User: How does this starting antibody Fv sit on its target, the high-potential iron-sulfur protein from Thiococcus pfennigii?

Target: EDLPHVDAATNPIAQSLHYIEDANASERNPVTKTELPGSEQFCHNCSFIQADSGAWRPCTLYPGYTVSEDGWCLSWAHKTA

Starting design: VH: QVQLVQSGAEVKKPGASVKVSCKAFGYTFTSYMIHWVRQAPGQGLEWVGWILPSHGDTRYAQKFQGRVTMTRDTSISTAYMELSRLRSDDTAVYYCARVDLAQGLYFDSWGQGTMVTVSS VL: DIQMTQSPSSVSASVGDRVTIACQASQYINYLLNWYQQRPGKAPQLLIYKASNLASGVPSRFSGSGSGTDFTLTINSLQPEDFATYYCQQGTDLPLTFGGGTKLEIK

The predicted pose of the binder on its target:
Amino acid sequence: EDLPHVDAATNPIAQSLHYIEDANASERNPVTKTELPGSEQFCHNCSFIQADSGAWRPCTLYPGYTVSEDGWCLSWAHKTA
Amino acid sequence: QVQLVQSGAEVKKPGASVKVSCKAFGYTFTSYMIHWVRQAPGQGLEWVGWILPSHGDTRYAQKFQGRVTMTRDTSISTAYMELSRLRSDDTAVYYCARVDLAQGLYFDSWGQGTMVTVSS
Amino acid sequence: DIQMTQSPSSVSASVGDRVTIACQASQYINYLLNWYQQRPGKAPQLLIYKASNLASGVPSRFSGSGSGTDFTLTINSLQPEDFATYYCQQGTDLPLTFGGGTKLEIK
């Protein structure tokens, strides 16, 4: 059972967190005070991501939806081992 | 000065409903989440759910799904939690708490709590 | 659901003592662990967020450490106002869950 993709234009949480589907294609205000530069911040390396693989993955911040692995939002937090 | 002020204590019979209010002061109400957390007497803390006041989006813990409704009125900076079909094990203090979602899921400010007692 | 286990469930100590409280998550939560202090009859208050960051106004005698599944809250030089129950809380998965609490009593 596949969850729908979060829609950056209409989802209220996505709007509040400035979610973007492809962080390679857009400038953003990166999360600071981390060892990863903004250009390396993506949903796939975020602490809130809920799967190890897949182009679209569940995320704690967007219940009922999937986020793009290449996406990003203001809540990005570095996933550490 | 951030402050969350909750409505007063309630005594209810089993089967009734309760609606608790949480009025926000000292910040932009629509820029933060409101979560609800309860604590039965002498017990620990239990998450009930959240509301995003800007659009009214909600999520509830599974055990409350179908019995809890969270709403808000942005014109008076107030969030509400309504719990229906009350039973004695719903007796608890109900807290509202604020979250800056961009910073993470932690409660940076709490209301004073509302005691809800369910007894026959 | 992520289970949060606190130990000890209660501790008795003297003013000036160093107290350590442990919290363990049932699965990996990175550093997304928060601590609250609750005085009797009062609402909880944020002490530490994201494992080690002191909340505004919290005295420097409080510190937090850990990552992954094992976390510690330390109170250096215990003061009389530190009588309270302390809760950890994971902030990575829904439902958000809390430890069972540690009640600190001063002898």

Advisor: All structures and binding effects here are computed, and would take experiments to confirm. H: and L: mark the binder's heavy and light chains, target residues have no prefix, and numbering is sequential along each chain.

CDR-H2 rests against Pro12, Ile13 and Pro63, with H:His55 hydrogen bonding to Gln15. CDR-H3 meets the hydrophobic Leu17, Leu61 and Leu74. The light chain touches Phe48 and Pro63 and forms hydrogen bonds with Ser47, Gln50, Thr60 and the target's C-terminal backbone.

User: Choose one label for leucine in place of L:Asp93: beneficial, detrimental, or neutral.

Advisor: Neutral, by prediction. This CDR-L3 residue trades its hydrogen bond to Gln50 for packing against the same residue, suggesting that the bond is dispensable. The starting design remains the incumbent, the best so far and the basis for the next mutant.

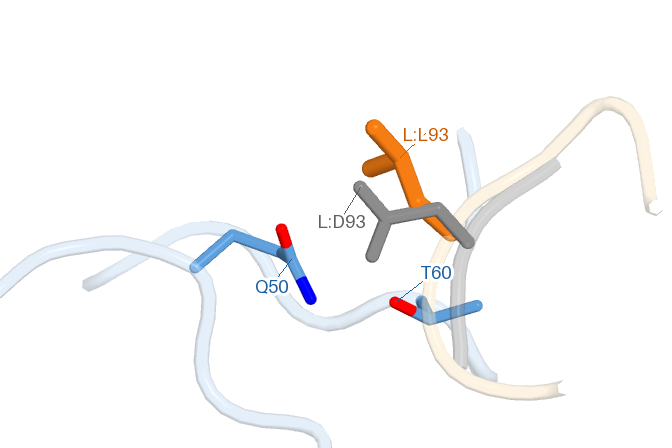
Leucine in place of L:Asp93, with the old side chain gray, the new one orange, and target residues Gln50 and Thr60 blue. In every panel, a dashed line is a polar contact in that particular model; the discussion ignores those that don't recur across predictions.

User: I need a binder at least as good as the incumbent. Does aspartate in place of L:Asn30 clear that bar?

Advisor: Yes, and it is predicted to surpass it. In CDR-L1, aspartate keeps asparagine's hydrogen bond to Ser47 and adds bonds to the side chain and backbone of Thr80. A carboxylate probably suits this cluster of hydrogen bond donors. Neighbouring L:Tyr31 also gains contact with Thr80, and this mutant becomes the incumbent.

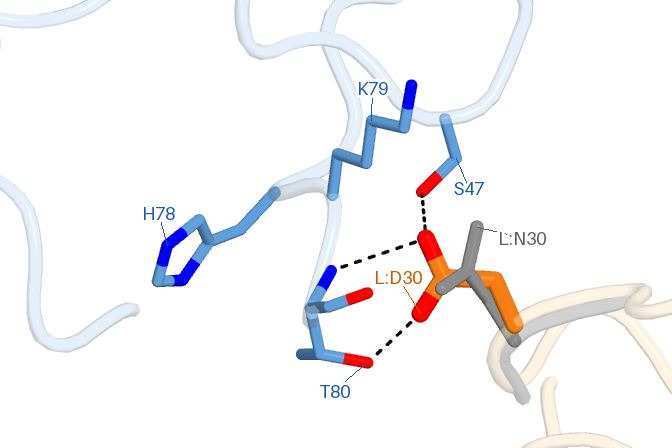
Aspartate in place of L:Asn30, with Ser47, His78, Lys79 and Thr80.

User: True or false: phenylalanine in place of L:Gly91 would cost the binder some of its binding.

Advisor: True, much of the predicted binding is lost. The CDR-L3 glycine only grazes Phe48, and the mutant cannot be placed reliably on the target. The ring may fit poorly in this loop, but there are no dependable new contacts to show it.

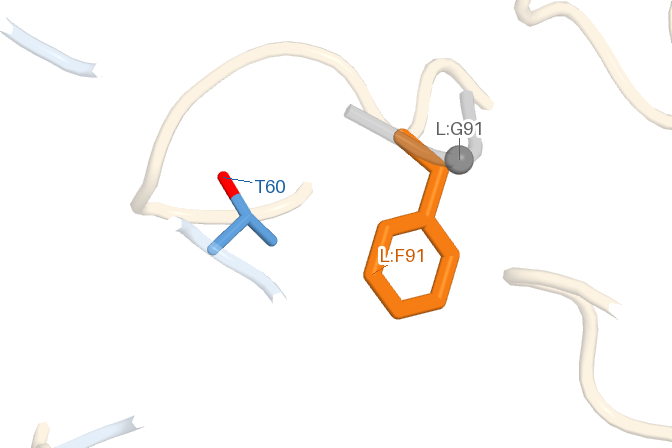
Phenylalanine in place of L:Gly91, with Thr60.

User: If tyrosine in place of H:Leu101 were adopted, would it be worth keeping?

Advisor: No, modelled binding declines with it. This CDR-H3 position retains its Leu17 contact and backbone hydrogen bond to Ser75, and tyrosine also reaches Leu74 and bonds to the Ser16 backbone. However, CDR-H2 gains contacts at Ser16 and Leu17 while giving up packing at Pro12 and Pro63, which may outweigh the local gains.

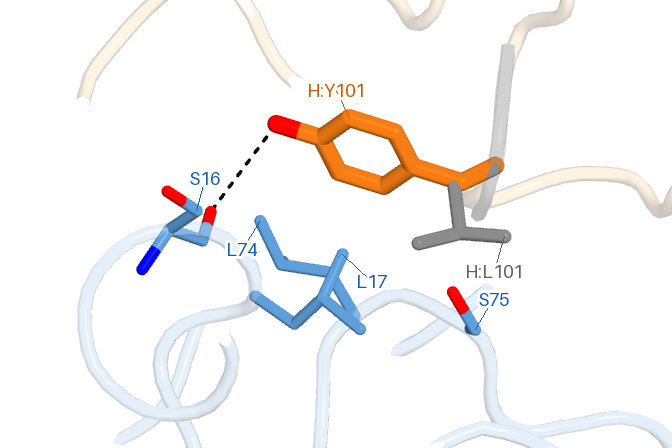
Tyrosine in place of H:Leu101, with Ser16, Leu17, Leu74 and Ser75, and the old binder laid onto the new pose.

User: Is tyrosine in place of L:Leu96 beneficial, detrimental, or neutral?

Advisor: Detrimental, and heavily so in the prediction. This CDR-L3 leucine has no consistent target contact, yet the mutant lacks a convincing binding mode. The position commonly lies where the heavy and light chains meet, so tyrosine may disturb the support beneath the loops.

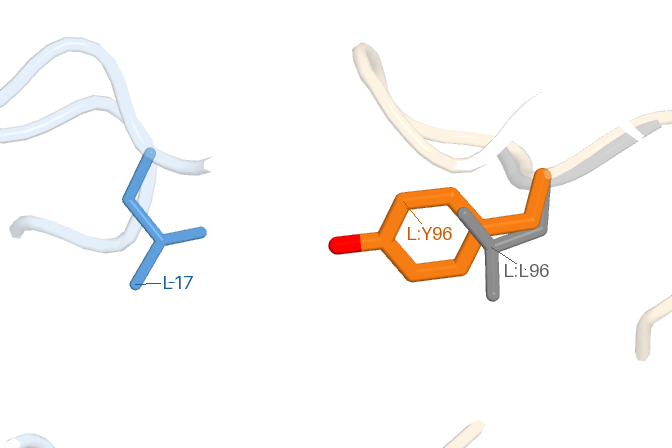
Tyrosine in place of L:Leu96, with Leu17, and the old binder superposed on the new pose.

User: Is the mutant with valine in place of H:Leu101 at least as good as the incumbent?

Advisor: No, it is predicted to fall far short. Leucine lies against Leu17 with its backbone bonded to Ser75, whereas valine yields no trustworthy complex. Being shorter and branched nearer the backbone, valine may be unable to hold that arrangement.

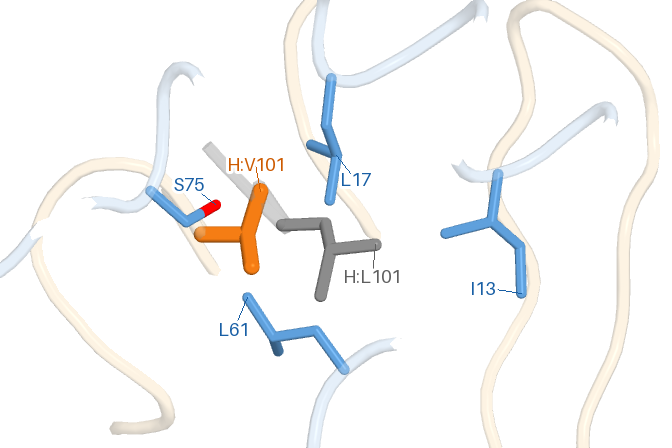
Valine in place of H:Leu101, with Ile13, Leu17, Leu61 and Ser75.

User: True or false: glutamate in place of H:His55, together with isoleucine in place of L:Leu32, would cost some binding.

Advisor: True, computed binding drops. Glutamate stays against Pro12 but lacks histidine's hydrogen bond to Gln15, while isoleucine in CDR-L1 keeps the Ser47 contact and loses Phe48. New hydrogen bonds elsewhere do not compensate. Either change, or both, could be responsible.

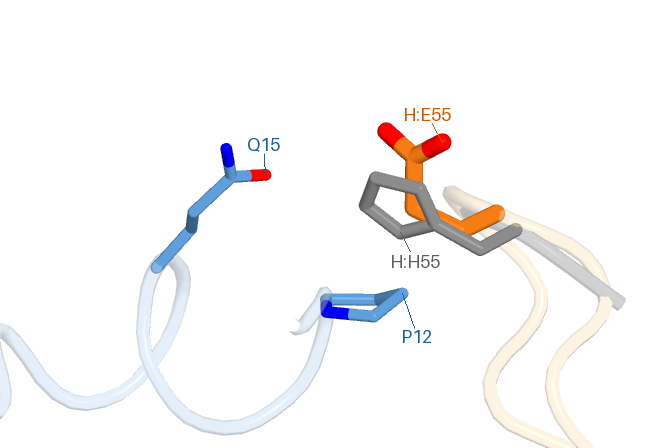
Glutamate in place of H:His55, with Pro12 and Gln15.

User: Would histidine in place of L:Leu94 be worth keeping for binding purposes?

Advisor: No, predicted binding declines sharply. This CDR-L3 leucine nestles against Thr60 and Pro63, and with histidine the binder's placement becomes uncertain. A polar, rigid ring is plausibly a poor substitute for an aliphatic side chain on that patch.

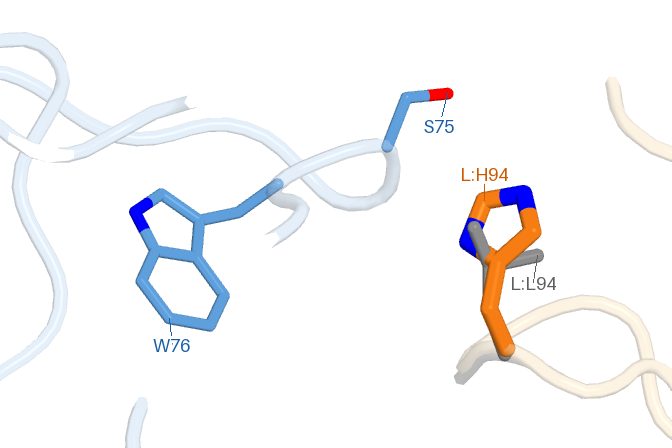
Histidine in place of L:Leu94, with Ser75 and Trp76, and the old binder overlaid on the new pose.

User: Choose a label for phenylalanine in place of H:His55: beneficial, detrimental, or neutral.

Advisor: Detrimental, as modelled. The ring still meets Pro12, but the hydrogen bond to Gln15 disappears, H:Leu52 loses Pro12 and Ile13, and H:Arg59 no longer leans on Pro63. That loosening of CDR-H2 seems to outweigh contacts gained in other loops.

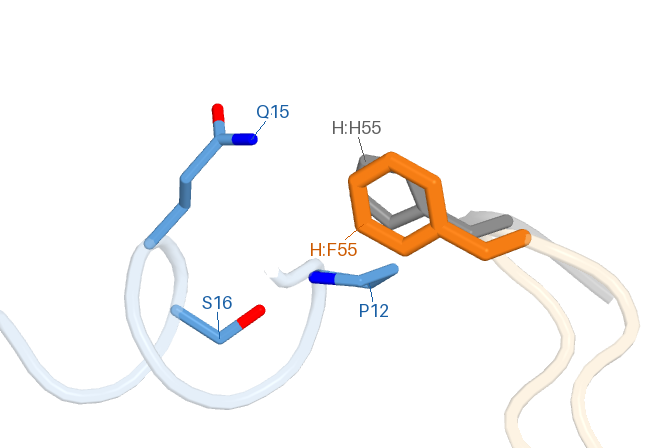
Phenylalanine in place of H:His55, with Pro12, Gln15 and Ser16.

User: Does histidine in place of L:Asp30 clear the bar set by the incumbent?

Advisor: Yes, it roughly matches it in predicted binding. Histidine preserves the hydrogen bonds to Thr80 and, although it stops bonding to Ser47, rests against Ser47, Lys79 and Thr80. Bonding to Thr80 may therefore matter more than negative charge. With no clear gain, aspartate stays.

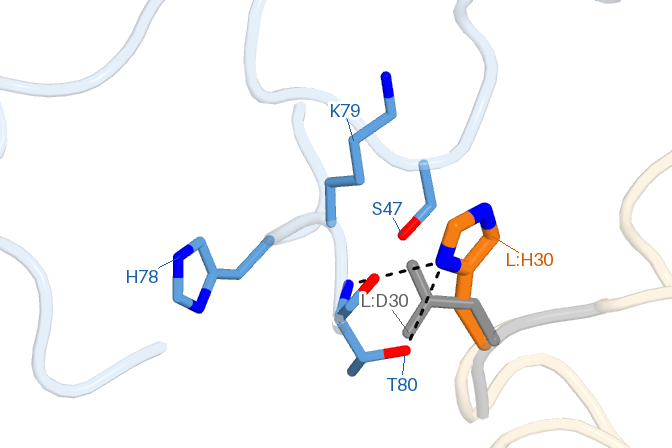
Histidine in place of L:Asp30, with Ser47, His78, Lys79 and Thr80.

User: True or false: leucine in place of H:His55 would cost some binding.

Advisor: True, binding is expected to weaken. Leucine touches Pro12 and Gln15, but its side chain cannot replace the hydrogen bond. Other CDR-H2 residues gain contacts, while L:Asp30 and L:Tyr31 lose some of their hold on Thr80, so the cost may not be purely local.

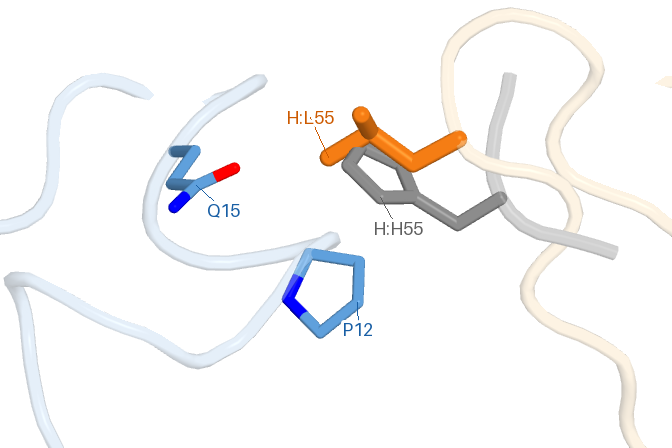
Leucine in place of H:His55, with Pro12 and Gln15.

User: If valine in place of L:Gly91 were adopted, would it be worth keeping?

Advisor: No, computed binding declines with it. The binder sits differently, with valine brushing His18 and Leu74 where glycine lies near Phe48. Branching close to the backbone may distort CDR-L3.

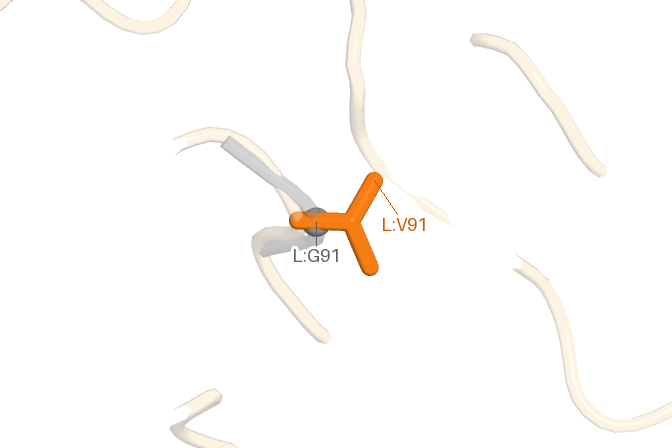
Valine in place of L:Gly91, with the old binder laid onto the new pose and no target residue near enough to draw.

User: Which label fits tyrosine in place of H:Leu105: beneficial, detrimental, or neutral?

Advisor: Detrimental, with a large predicted loss. The CDR-H3 leucine makes a hydrophobic contact with Leu61, and no reliable arrangement emerges for the mutant. Tyrosine's bulk or its hydroxyl may be hard to accommodate there.

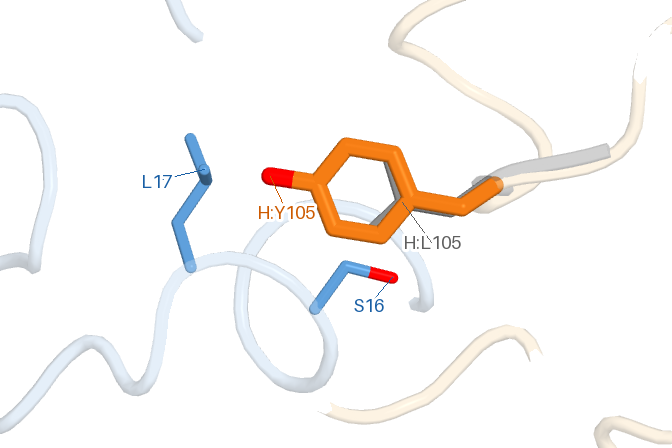
Tyrosine in place of H:Leu105, with Ser16 and Leu17, and the old binder superposed on the new pose.

User: I need to at least equal the incumbent. Does leucine in place of L:Gly91, with arginine in place of L:Thr92, manage that?

Advisor: Yes, it is predicted to be about level, so the incumbent stays. Leucine makes fuller contact with Phe48 than glycine does. Arginine keeps threonine's backbone hydrogen bonds to Gln50 and Thr60, lies along Gln50 and bonds to the Ile49 backbone, while H:His55 loses its bond to Gln15. L:91 can thus hold a sizeable side chain, at least in this pairing, so size alone is unlikely to explain the earlier losses there.

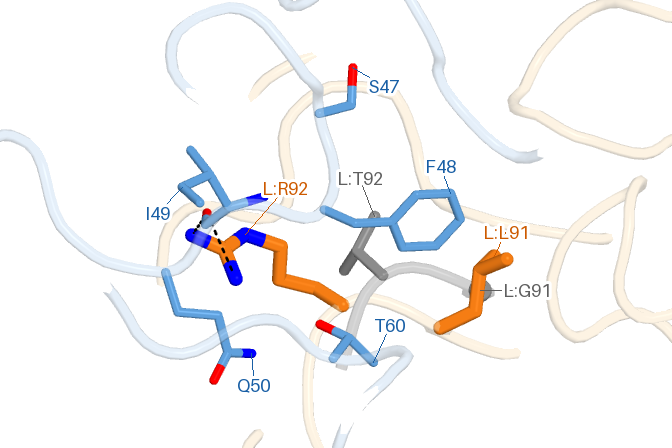
Leucine in place of L:Gly91 and arginine in place of L:Thr92, with Phe48, Ile49, Gln50 and Thr60.

User: True or false: leucine in place of L:Asp30 would cost some binding.

Advisor: True, and the modelled loss is large. Leucine cannot make aspartate's side-chain hydrogen bonds to Ser47 and Thr80, and the complex becomes poorly defined. Asparagine, aspartate and histidine all fare much better, which points to a need for a polar group.

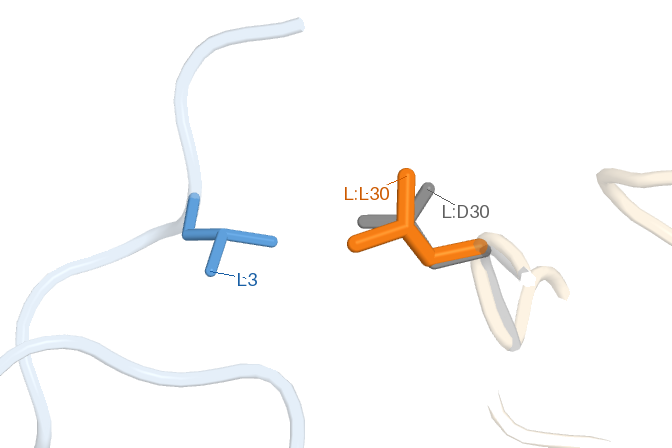
Leucine in place of L:Asp30, with the target's Leu3, and the old binder overlaid on the new pose.

User: Would leucine in place of L:Thr92 be worth keeping?

Advisor: Yes, predicted binding improves with it. The backbone hydrogen bond to Thr60 survives, the bond to Gln50 goes, and the new side chain settles against Phe48. Covering that aromatic ring probably repays both the lost bond and L:Leu32's lost contact with Ser47. This mutant, which also carries L:Asp30, is the new incumbent.

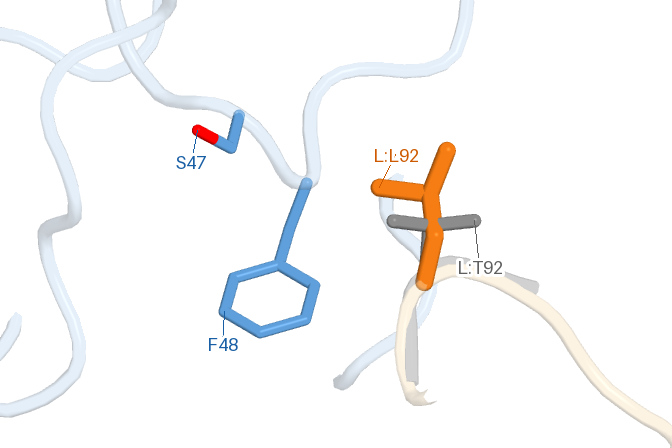
Leucine in place of L:Thr92, with Ser47 and Phe48.

User: Choose one label for phenylalanine in place of H:His55 plus tyrosine in place of H:Asp57: beneficial, detrimental, or neutral.

Advisor: Neutral, as computed. Phenylalanine lies against Pro12 and Gln15 without histidine's hydrogen bond. Tyrosine, also in CDR-H2, keeps aspartate's Pro12 contact and extends to Ile13. Added packing may balance the missing bond, though the separate effects are unclear. Neither change is adopted from this mutant.

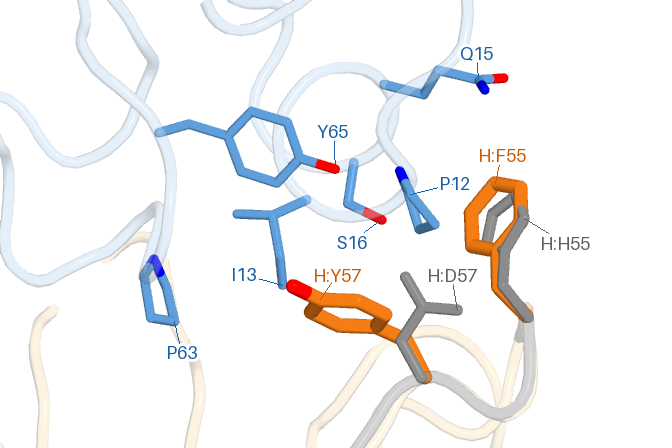
Phenylalanine in place of H:His55 and tyrosine in place of H:Asp57, with Pro12, Ile13, Gln15 and Pro63.

User: Does phenylalanine in place of H:His55, with isoleucine in place of L:Pro95, at least match the incumbent?

Advisor: Yes, and it surpasses it in the prediction, so both changes are kept. Phenylalanine again touches Pro12 and Gln15 without the hydrogen bond, while neither residue at L:95 contacts the target consistently. H:Trp50 switches from Pro63 to Ile13, L:Tyr31 bonds to Ser47, and L:Leu92 adds packing against Thr60, though H:Leu105 loses Leu61 and L:Tyr28 stops resting on Ala81.

Replacing proline may let CDR-L3 settle differently. But isoleucine is not tested alone, and phenylalanine's lone test is on an earlier incumbent, so the credit belongs to the pair.

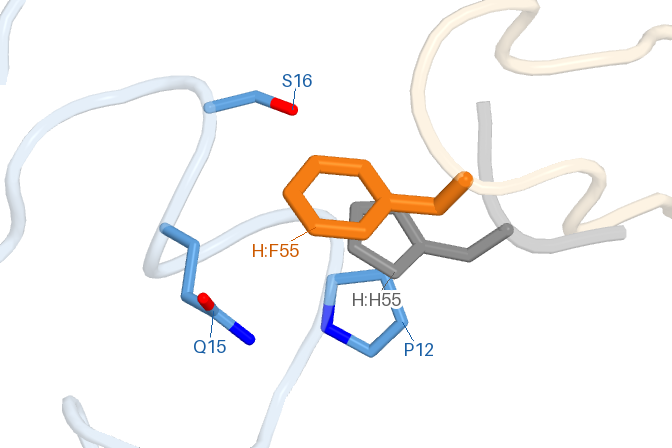
Phenylalanine in place of H:His55, with Pro12, Gln15 and Ser16.

User: True or false: aspartate in place of H:Ser31, with proline in place of H:Leu101, would cost some binding.

Advisor: True, predicted binding falls steeply, and the incumbent stands. H:31, in CDR-H1, has no lasting target contact before or after, and proline retains leucine's Leu17 contact and backbone bond to Ser75. Elsewhere, some Pro12 packing and the bond from L:Tyr31 to Ser47 vanish, while contacts form with Lys33, Phe48 and Thr80. These exchanges do not readily explain so large a drop, and neither change can be singled out.

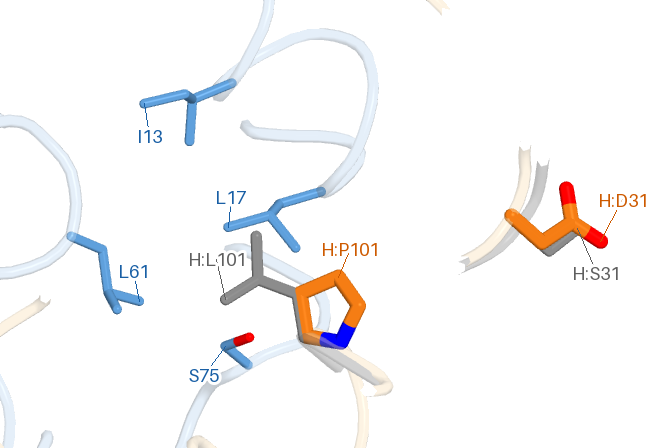
Proline in place of H:Leu101 and aspartate in place of H:Ser31, with Ile13, Leu17, Leu61 and Ser75.

User: Which design is best overall?

Advisor: The one carrying L:Asp30, L:Leu92, L:Ile95 and H:Phe55. It is predicted to bind far better than the starting design, and its interface is modelled with confidence.

Its sequence is: VH: QVQLVQSGAEVKKPGASVKVSCKAFGYTFTSYMIHWVRQAPGQGLEWVGWILPSFGDTRYAQKFQGRVTMTRDTSISTAYMELSRLRSDDTAVYYCARVDLAQGLYFDSWGQGTMVTVSS VL: DIQMTQSPSSVSASVGDRVTIACQASQYIDYLLNWYQQRPGKAPQLLIYKASNLASGVPSRFSGSGSGTDFTLTINSLQPEDFATYYCQQGLDLILTFGGGTKLEIK

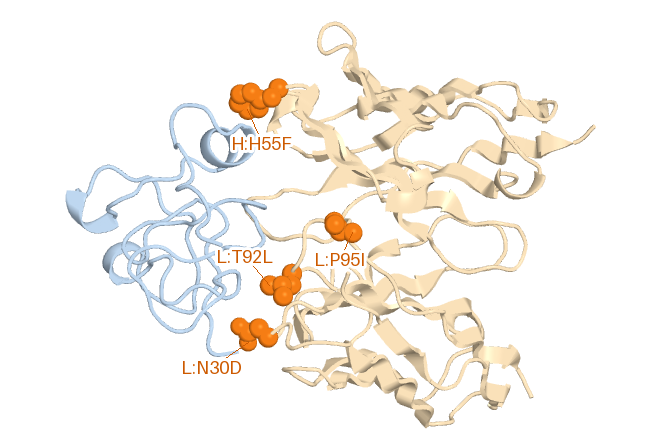
The whole final complex, with the target pale blue, the binder pale orange, and side chains that differ from the start as orange spheres.

User: What does this target want from a binder?

Advisor: The predictions favor well-fitted hydrophobic side chains beside a polar anchor. That anchor is CDR-L1, with aspartate or histidine at L:30 near Ser47 and Thr80, and L:Tyr31 bonding to Ser47 and the His78 backbone. In the final complex, L:Asp30 keeps its bond to Ser47 but not those to Thr80.

Leucine is favored at L:32 and L:92 against Phe48, at L:94 against Leu61 and Pro63, and at H:101 against Leu17, with backbone hydrogen bonds from L:92 to Thr60 and H:101 to Ser75. H:Trp50, H:Leu52 and H:Phe55 cover the helix bearing Pro12, Ile13 and Gln15, although phenylalanine comes out ahead of histidine only alongside L:Ile95.

The predictions argue against leucine at L:30, valine or tyrosine at H:101, phenylalanine or valine at L:91, histidine at L:94, and tyrosine at L:96 or H:105. They also favor judging each change across the whole interface, since a contact gained in one loop can come with losses in another.